Client: The target is the ribonuclease VapC from candidate division NC10.

Target sequence: MVIADTSLWIEYFKGGNEPARAALRTLIRTEQVVLVGVVLAELLQGCRSSEDADTILSNLSGLSYLETSFSTWKRAGEFSASLRRKGVTLPLSDLIIGALAIEHGYRVYTLDTHFKHIPGLKLYTPPYSPRAHKPISQA

Starting nanobody, numbered sequentially: QVQLAESGGGLVQPGGSLRLSCSASGGNLHFYEEGWYRQAPGKQRELVASIAVLFGISTNYADSVKGRFTISRDNVEKRVYLEMNNLKPEDTAVYYCNANGVLSDYWGQGTQVTVSS

Modelled complex:
């Protein structure tokens, strides 16, 4: 299972970075993606209308969803404190995503390089594959 | 459930114009991206133009149609349009409307566009 961060979902919805979109589409269609609350909240925070929010909710409602527990929040806070002592400050949202991934043995799919600072975190690396195209029912 | 219907195809002379229209009906109509693809005889289906409206309007065009074709979306009528100007014989193809949901993509039946003298 893979947690795609907010930046990946924004690229997916905007039509940019086709190799990254193709990899995420494959993960979604093979049921390997899990949605987390902080990603949902950040996507909705970016909406400019109730129609956009309805579209986001409608499209994400079919995904597996992973709840954030007390222990996850605790771990994220501990990561923040530990990284700050080493001179590294990360957004709390990234630390929650990282904590959830570590707790469940999941990988994080992101375009953001600062996830590498989270100790014990595994990143998803897309396979070396050709540019994905949308399937055509007759083709 | 979801059905897409294309209209506006036909026969036109080189240099002419056509406007394709796509409407959606049935089911859940919350798409994050819509567009037009085409397939000429003996060729693979290719992207012509796409439009995404979440997080700002984003359009994409095949290099072969840039400056000649324009994609737009009518949010009130829930329709997607392709304005095709200065048509060339190489634009001859079946044009397909496409709409993308996260869990599934949808396609129309296609409309023939023929550019011939």
């Amino acid at each position: 299972m893979v947690i795609a961060d907010t930046s990946l979902w924004i690229e997916y919805f905007k039509g940019g970075n086709e190799p990254a979109r193709a990899a995420l589409r494959t993960l979604i269609r093979t049921e390997q993606v899990v949605l987390v609350g902080v990603v949902l909240a950040e996507l909705l925070q970016g909406c400019r209308s109730s129609e956009d929010a309805d579209t986001i909710l409608s499209n994400l409602s079919g995904l597996s969803y992973l709840e954030t527990s007390f222990s996850t929040w605790k771990r994220a806070g501990e990561f923040s404190a530990s990284l700050r002592r080493k001179g590294v400050t990360l957004p709390l949202s990234d630390l929650i995503i990282g904590a959830l991934a570590i707790e469940h043995g999941y990988r994080v799919y992101t375009l953001d390089t600062h996830f590498k600072h989270i100790p014990g975190l595994k990143l998803y690396t897309p396979p070396y594959s050709p540019r994905a195209h949308k399937p055509i029912s007759q083709a | 459930q979801v059905q897409l219907a294309e209209s506006g195809g036909g026969l036109v002379q080189p240099g002419g114009s056509l406007r394709l229209s796509c409407s959606a009906s049935g089911g859940n109509l919350h798409f994050y991206e819509e567009g037009w693809y085409r397939q000429a005889p003996g060729k693979q289906r290719e992207l012509v133009a796409s439009i995404a409206v979440l997080f700002g309007i984003s359009t994409n065009y095949a290099d072969s149609v840039k400056g000649r074709f324009t994609i737009s979306r009518d949010n009130v009528e829930k329709r997607v349009y392709l304005e095709m100007n200065n048509l060339k014989p190489e634009d001859t193809a079946v044009y397909y409307c496409n709409a993308n949901g996260v869990l599934s993509d949808y396609w129309g039946q296609g409309t023939q566009v023929t550019v011939s003298s």

Consultant: All structures and binding outcomes here are model predictions, not measurements.

Client: The first step is F31->L + Y32->R. Binder F31 grazes target T55, while Y32 lies against target Y12 and F13, hydrogen-bonding to Y12. Would binding be unaffected?

Consultant: No, predicted binding drops sharply, with no reliable pose. Losing the aromatic contact at 32 is a plausible cause, though the two mutations aren't separated.

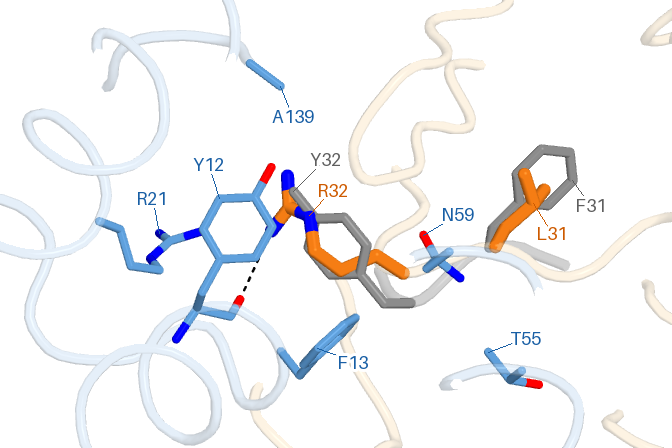
F31->L + Y32->R near target Y12, F13 and T55, with old side chains gray, new ones orange and target residues blue. Throughout, dashed lines are the polar contacts of just the one model drawn; only those that persist from model to model count as bonds in the text.

Client: Evaluate L54->P. The leucine rests against target F13, D52 and T55.

Consultant: Predicted affinity decreases. Proline touches target F13, T55 and I56. Binder N75 gains contact with target E51, but N28 loses its bond to target S58 and K78 its salt bridge to E51, suggesting that proline shifts the fit.

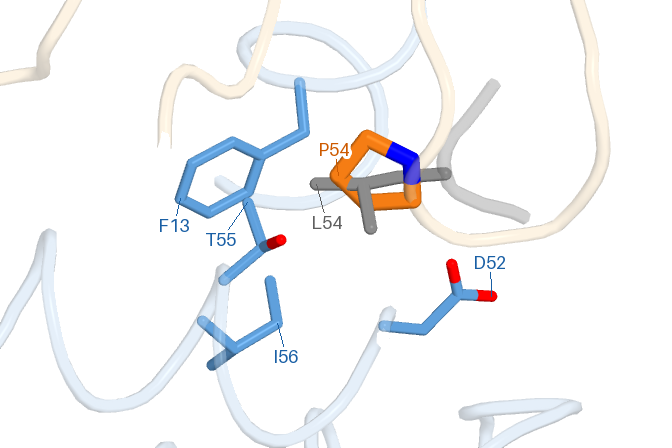
L54->P beside target F13, D52, T55 and I56.

Client: Should L54->A, at that same leucine, be avoided?

Consultant: Yes, modelled binding falls steeply, and the binder's placement becomes uncertain. A methyl group is probably too small to fill the leucine's space.

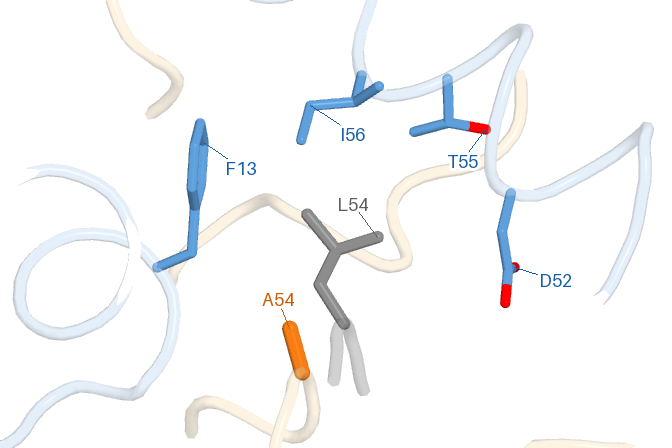
L54->A beside target F13, D52, T55 and I56.

Client: Next is L54->F + F55->E. Binder F55 sits among target I10, F13, K14, L43, G46 and I56. Keep or toss?

Consultant: Toss; predicted binding is far worse, with no convincing complex. Burying a charge in that largely nonpolar pocket is probably costly, though F54 may contribute.

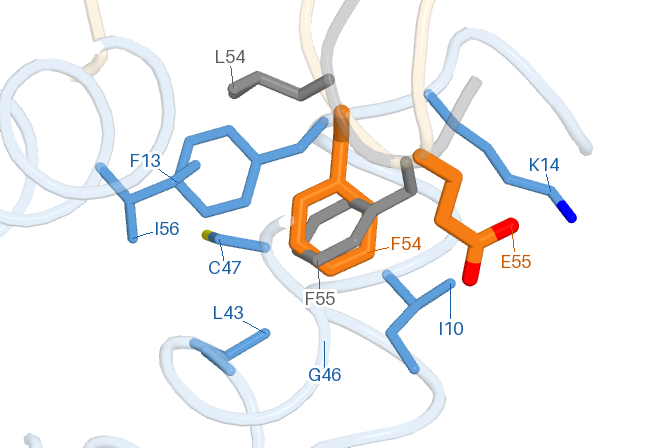
L54->F + F55->E among target I10, F13, L43 and I56.

Client: Is N28->I + V102->W beneficial? Binder N28 hydrogen-bonds to target S58. V102 nestles against target W9, F13, I28 and N59, its backbone bonding to R29 and N59.

Consultant: No, it is predicted to be very detrimental, leaving no dependable pose. Tryptophan may overfill the valine's site, and isoleucine cannot make asparagine's hydrogen bond.

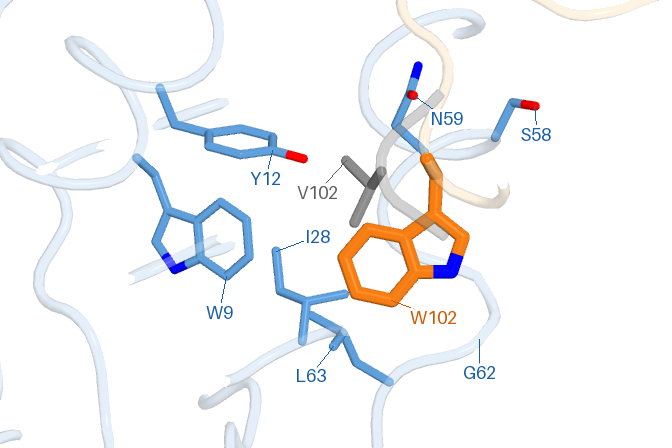
V102->W near target W9, I28 and N59.

Client: Should I prioritize N100->D + V102->W? Binder N100 only brushes target K134.

Consultant: No, expected binding falls sharply, again without a credible pose. The shared tryptophan is the likelier culprit, although it never appears alone.

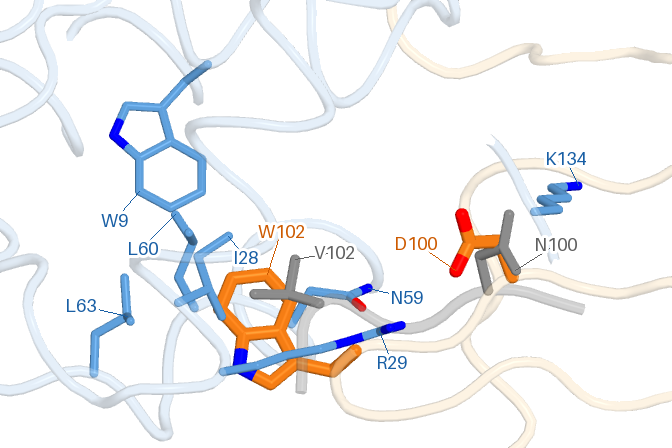
N100->D + V102->W near target W9, I28, N59 and K134.

Client: Would L54->T + S104->Y leave binding unaffected? Besides the leucine, this changes binder S104, which skims target R29.

Consultant: No, predicted binding drops. Y104 stays peripheral, while T54 touches target D52 and I56 but loses F13 and T55. Binder F55 also loses target L43, so poorer packing is the likely reason.

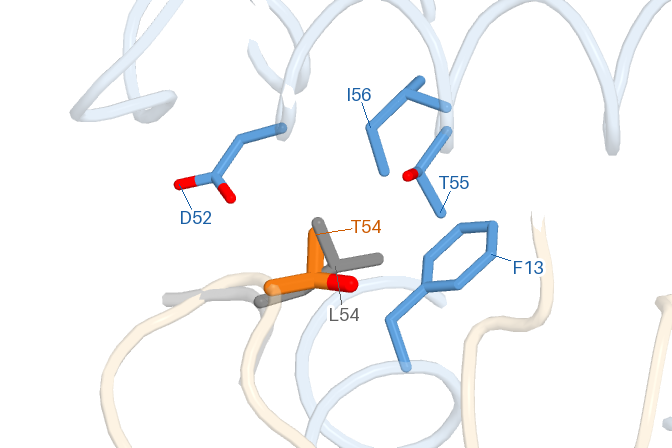
L54->T beside target F13, D52, T55 and I56.

Client: Evaluate L54->Q + S58->P. Binder S58 hydrogen-bonds to the backbone of target K14.

Consultant: Computed affinity decreases greatly, and no clear pose emerges. Proline removes the bonding hydroxyl and glutamine makes a packing position polar; either could be responsible.

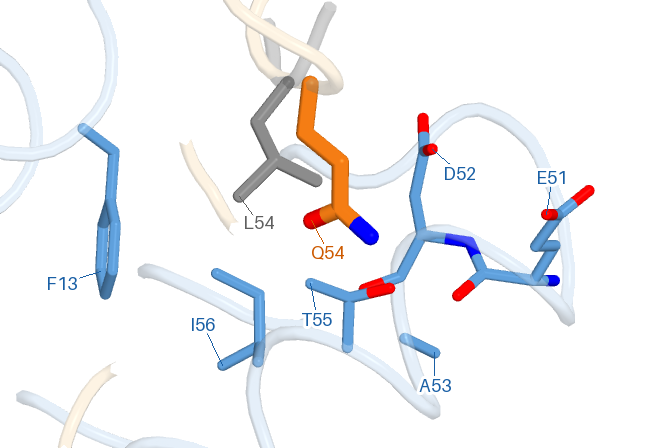
L54->Q, laid onto the earlier design's pose, near target F13, D52, T55 and I56.

Client: Should Y32->F + F55->Y be avoided? These are the binder's rings beside target Y12 and in the pocket by target L43.

Consultant: No, it boosts predicted binding and becomes the best design so far. Both rings keep their packing, and Y55 adds a hydrogen bond to the backbone of target L43. That may outweigh the lost bonds from binder 32 to target Y12 and from the backbone of binder 101 through 103 to target R29, but neither mutation can take sole credit.

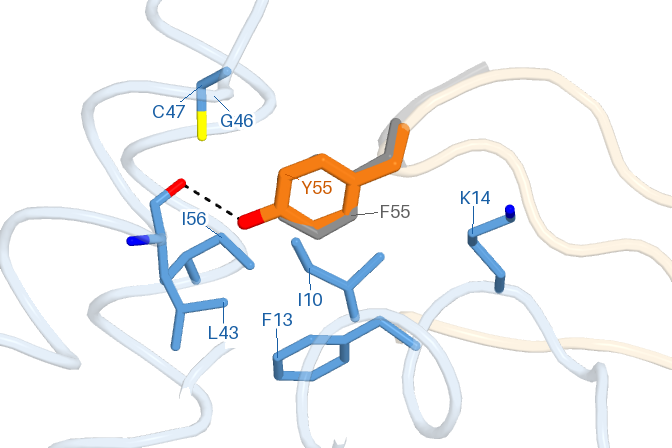
F55->Y among target I10, F13, L43, G46 and I56.

Client: On that design, A52->N changes an alanine touching target K14. Keep or toss?

Consultant: Keep; modelled binding improves, making this the best design so far. Asparagine retains that contact and hydrogen-bonds to the backbone of target F13, which probably explains the gain.

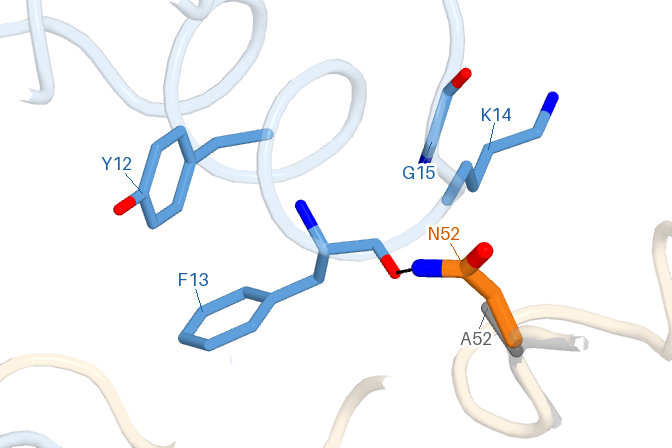
A52->N beside target F13, K14 and G15.

Client: Can N52->R + V102->T be regarded as beneficial? It replaces that asparagine and the valine against target W9, F13, I28 and N59.

Consultant: No, it is predicted to be detrimental. R52 loses the backbone bond and brings positive charge near target R21, whose salt bridge with binder E33 disappears. T102 adds hydrogen bonds to target N59 but leaves W9 and F13. Both repulsion and lost packing could matter.

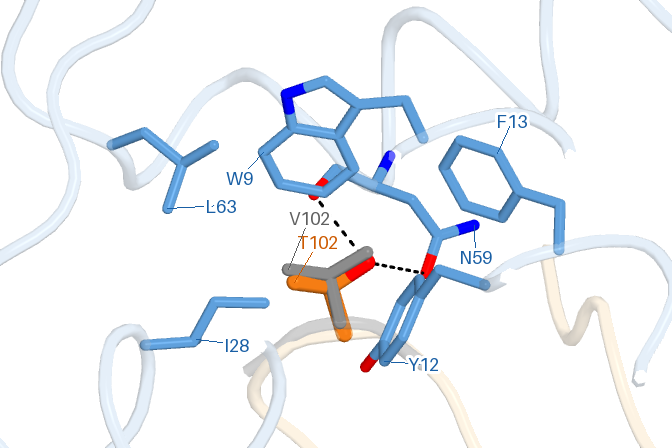
V102->T near target W9, F13, I28 and N59.

Client: Should I prioritize N100->E? In the best design so far, N100 hydrogen-bonds to target K134.

Consultant: No, predicted binding falls. Yet glutamate forms salt bridges with target R25, R29 and K134 and a hydrogen bond to Y12, so the contacts don't explain the decline.

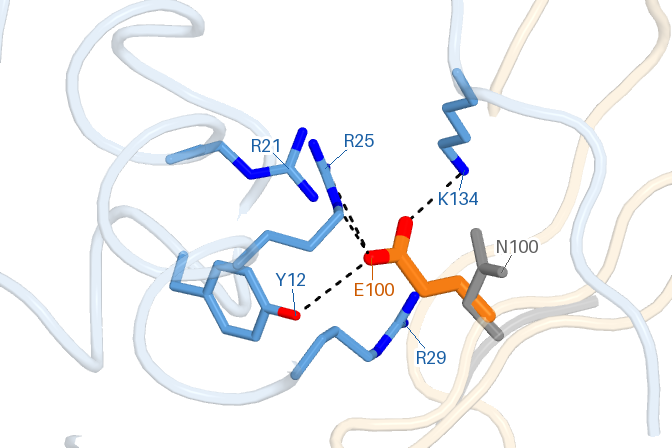
N100->E among target Y12, R25, R29 and K134.

Client: Is it true that N100->E + G101->Q would leave binding unaffected? Binder G101 has only glancing contact with target N59.

Consultant: No, expected binding rises, and both mutations join the best design so far. E100 bonds to target Y12, R25 and K134, Q101 still hardly reaches target N59, and binder H30 gains a hydrogen bond to target T55. Since E100 alone fares worse, glutamine makes the difference here, perhaps by restricting a flexible loop.

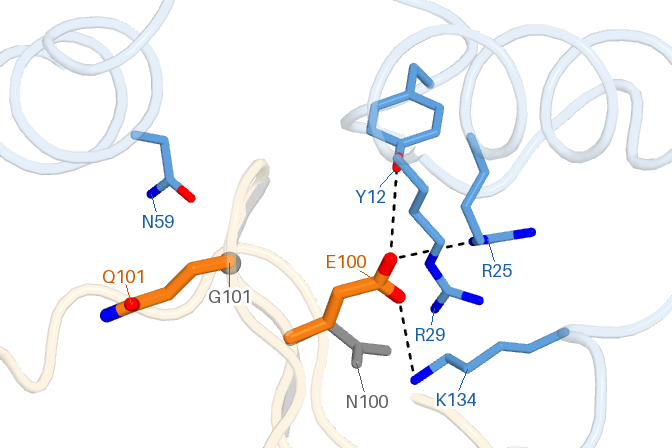
N100->E + G101->Q near target Y12, R25, N59 and K134.

Client: Evaluate L54->H + D105->G. Binder L54 now touches target F13, D52, T55 and I56, and D105 forms a salt bridge with target R29.

Consultant: Predicted affinity increases, so this becomes the best design so far. H54 leaves target F13 but keeps the other contacts and hydrogen-bonds to D52. G105 gives up the salt bridge, while binder W107 gains packing against target S137. Binder E100 loses its bonds to target Y12 and R25, and Y55 its contact with target K14. Histidine may suit this partly acidic site by combining bulk with hydrogen bonding, but its share of the gain is unknown.

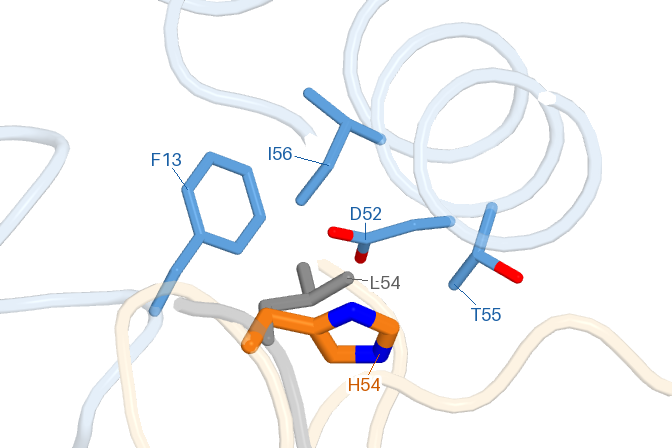
L54->H beside target F13, D52, T55 and I56.

Client: Should F31->L + S58->P be avoided? Binder F31 lightly touches target T55 and N59, and binder S58 still bonds to the backbone of target K14.

Consultant: Yes, modelled binding drops sharply, with no trustworthy pose. Proline may distort the backbone besides removing that bond, and F31 might support its own loop. Neither is tested alone.

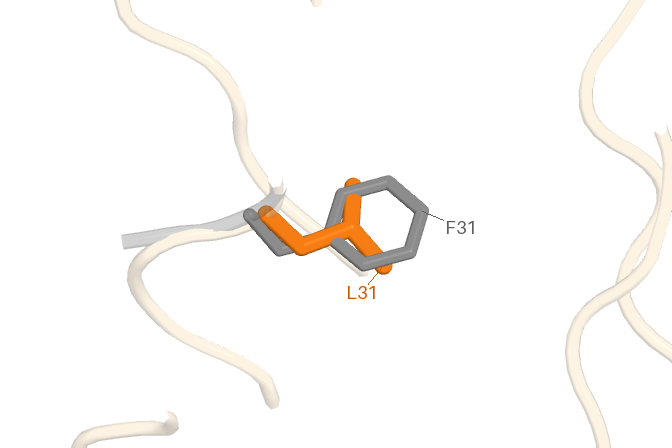
F31->L, with no target residue close enough to be drawn.

Client: E33->L replaces a glutamate that forms salt bridges with target R21 and K134. Keep or toss?

Consultant: Toss; predicted binding worsens. Leucine touches target G15 but cannot pair with those charges, probably the main cost. Binder N52 also loses its backbone bond and H54 some packing, despite new bonds from binder N60 to target K14 and G15.

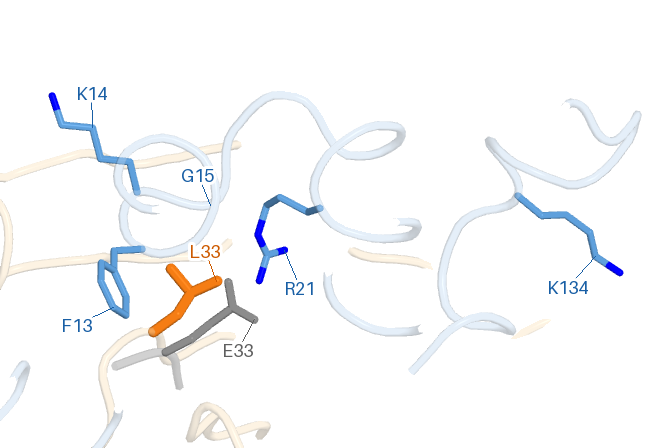
E33->L near target G15, R21 and K134.

Client: Which design is best overall?

Consultant: The one carrying Y32->F + A52->N + L54->H + F55->Y + N100->E + G101->Q + D105->G. It is predicted to bind far better than the start, with a confidently modelled interface.

Its sequence: QVQLAESGGGLVQPGGSLRLSCSASGGNLHFFEEGWYRQAPGKQRELVASINVHYGISTNYADSVKGRFTISRDNVEKRVYLEMNNLKPEDTAVYYCNAEQVLSGYWGQGTQVTVSS

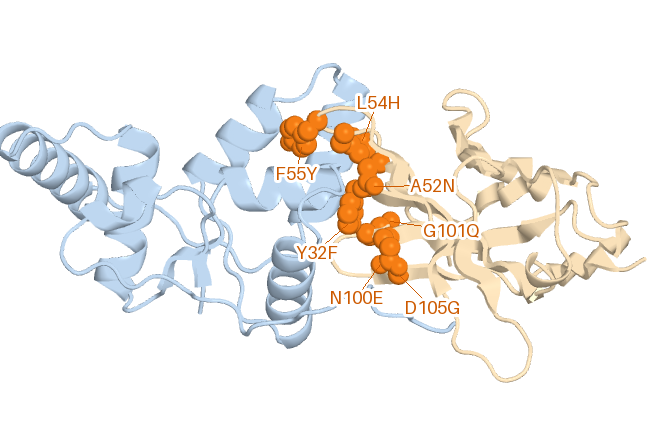
The whole final complex, with the target pale blue, the binder pale orange and side chains that differ from the start as orange spheres.

Client: What does this target want from a binder?

Consultant: The predictions favor a nonpolar core around target F13: an aromatic ring at binder 32, a compact valine at 102, and a tyrosine at 55 that reaches the backbone of target L43. Around it, they favor hydrogen bonds from binder N52 and S58 to the backbone of target F13 and K14, and an acidic residue at 33 facing target R21 and K134. Binder H30 and W107 add contacts near target T55 and I136, though neither is varied.

Binder 54 appears to need bulk, from leucine or from histidine accompanied by G105, and E100 is favored with Q101 but not alone. The predictions argue against alanine or proline at 54 and leucine at 33. On the weaker evidence of paired mutations, they also disfavor arginine at 32 or 52, glutamate at 55, proline at 58, and tryptophan or threonine at 102.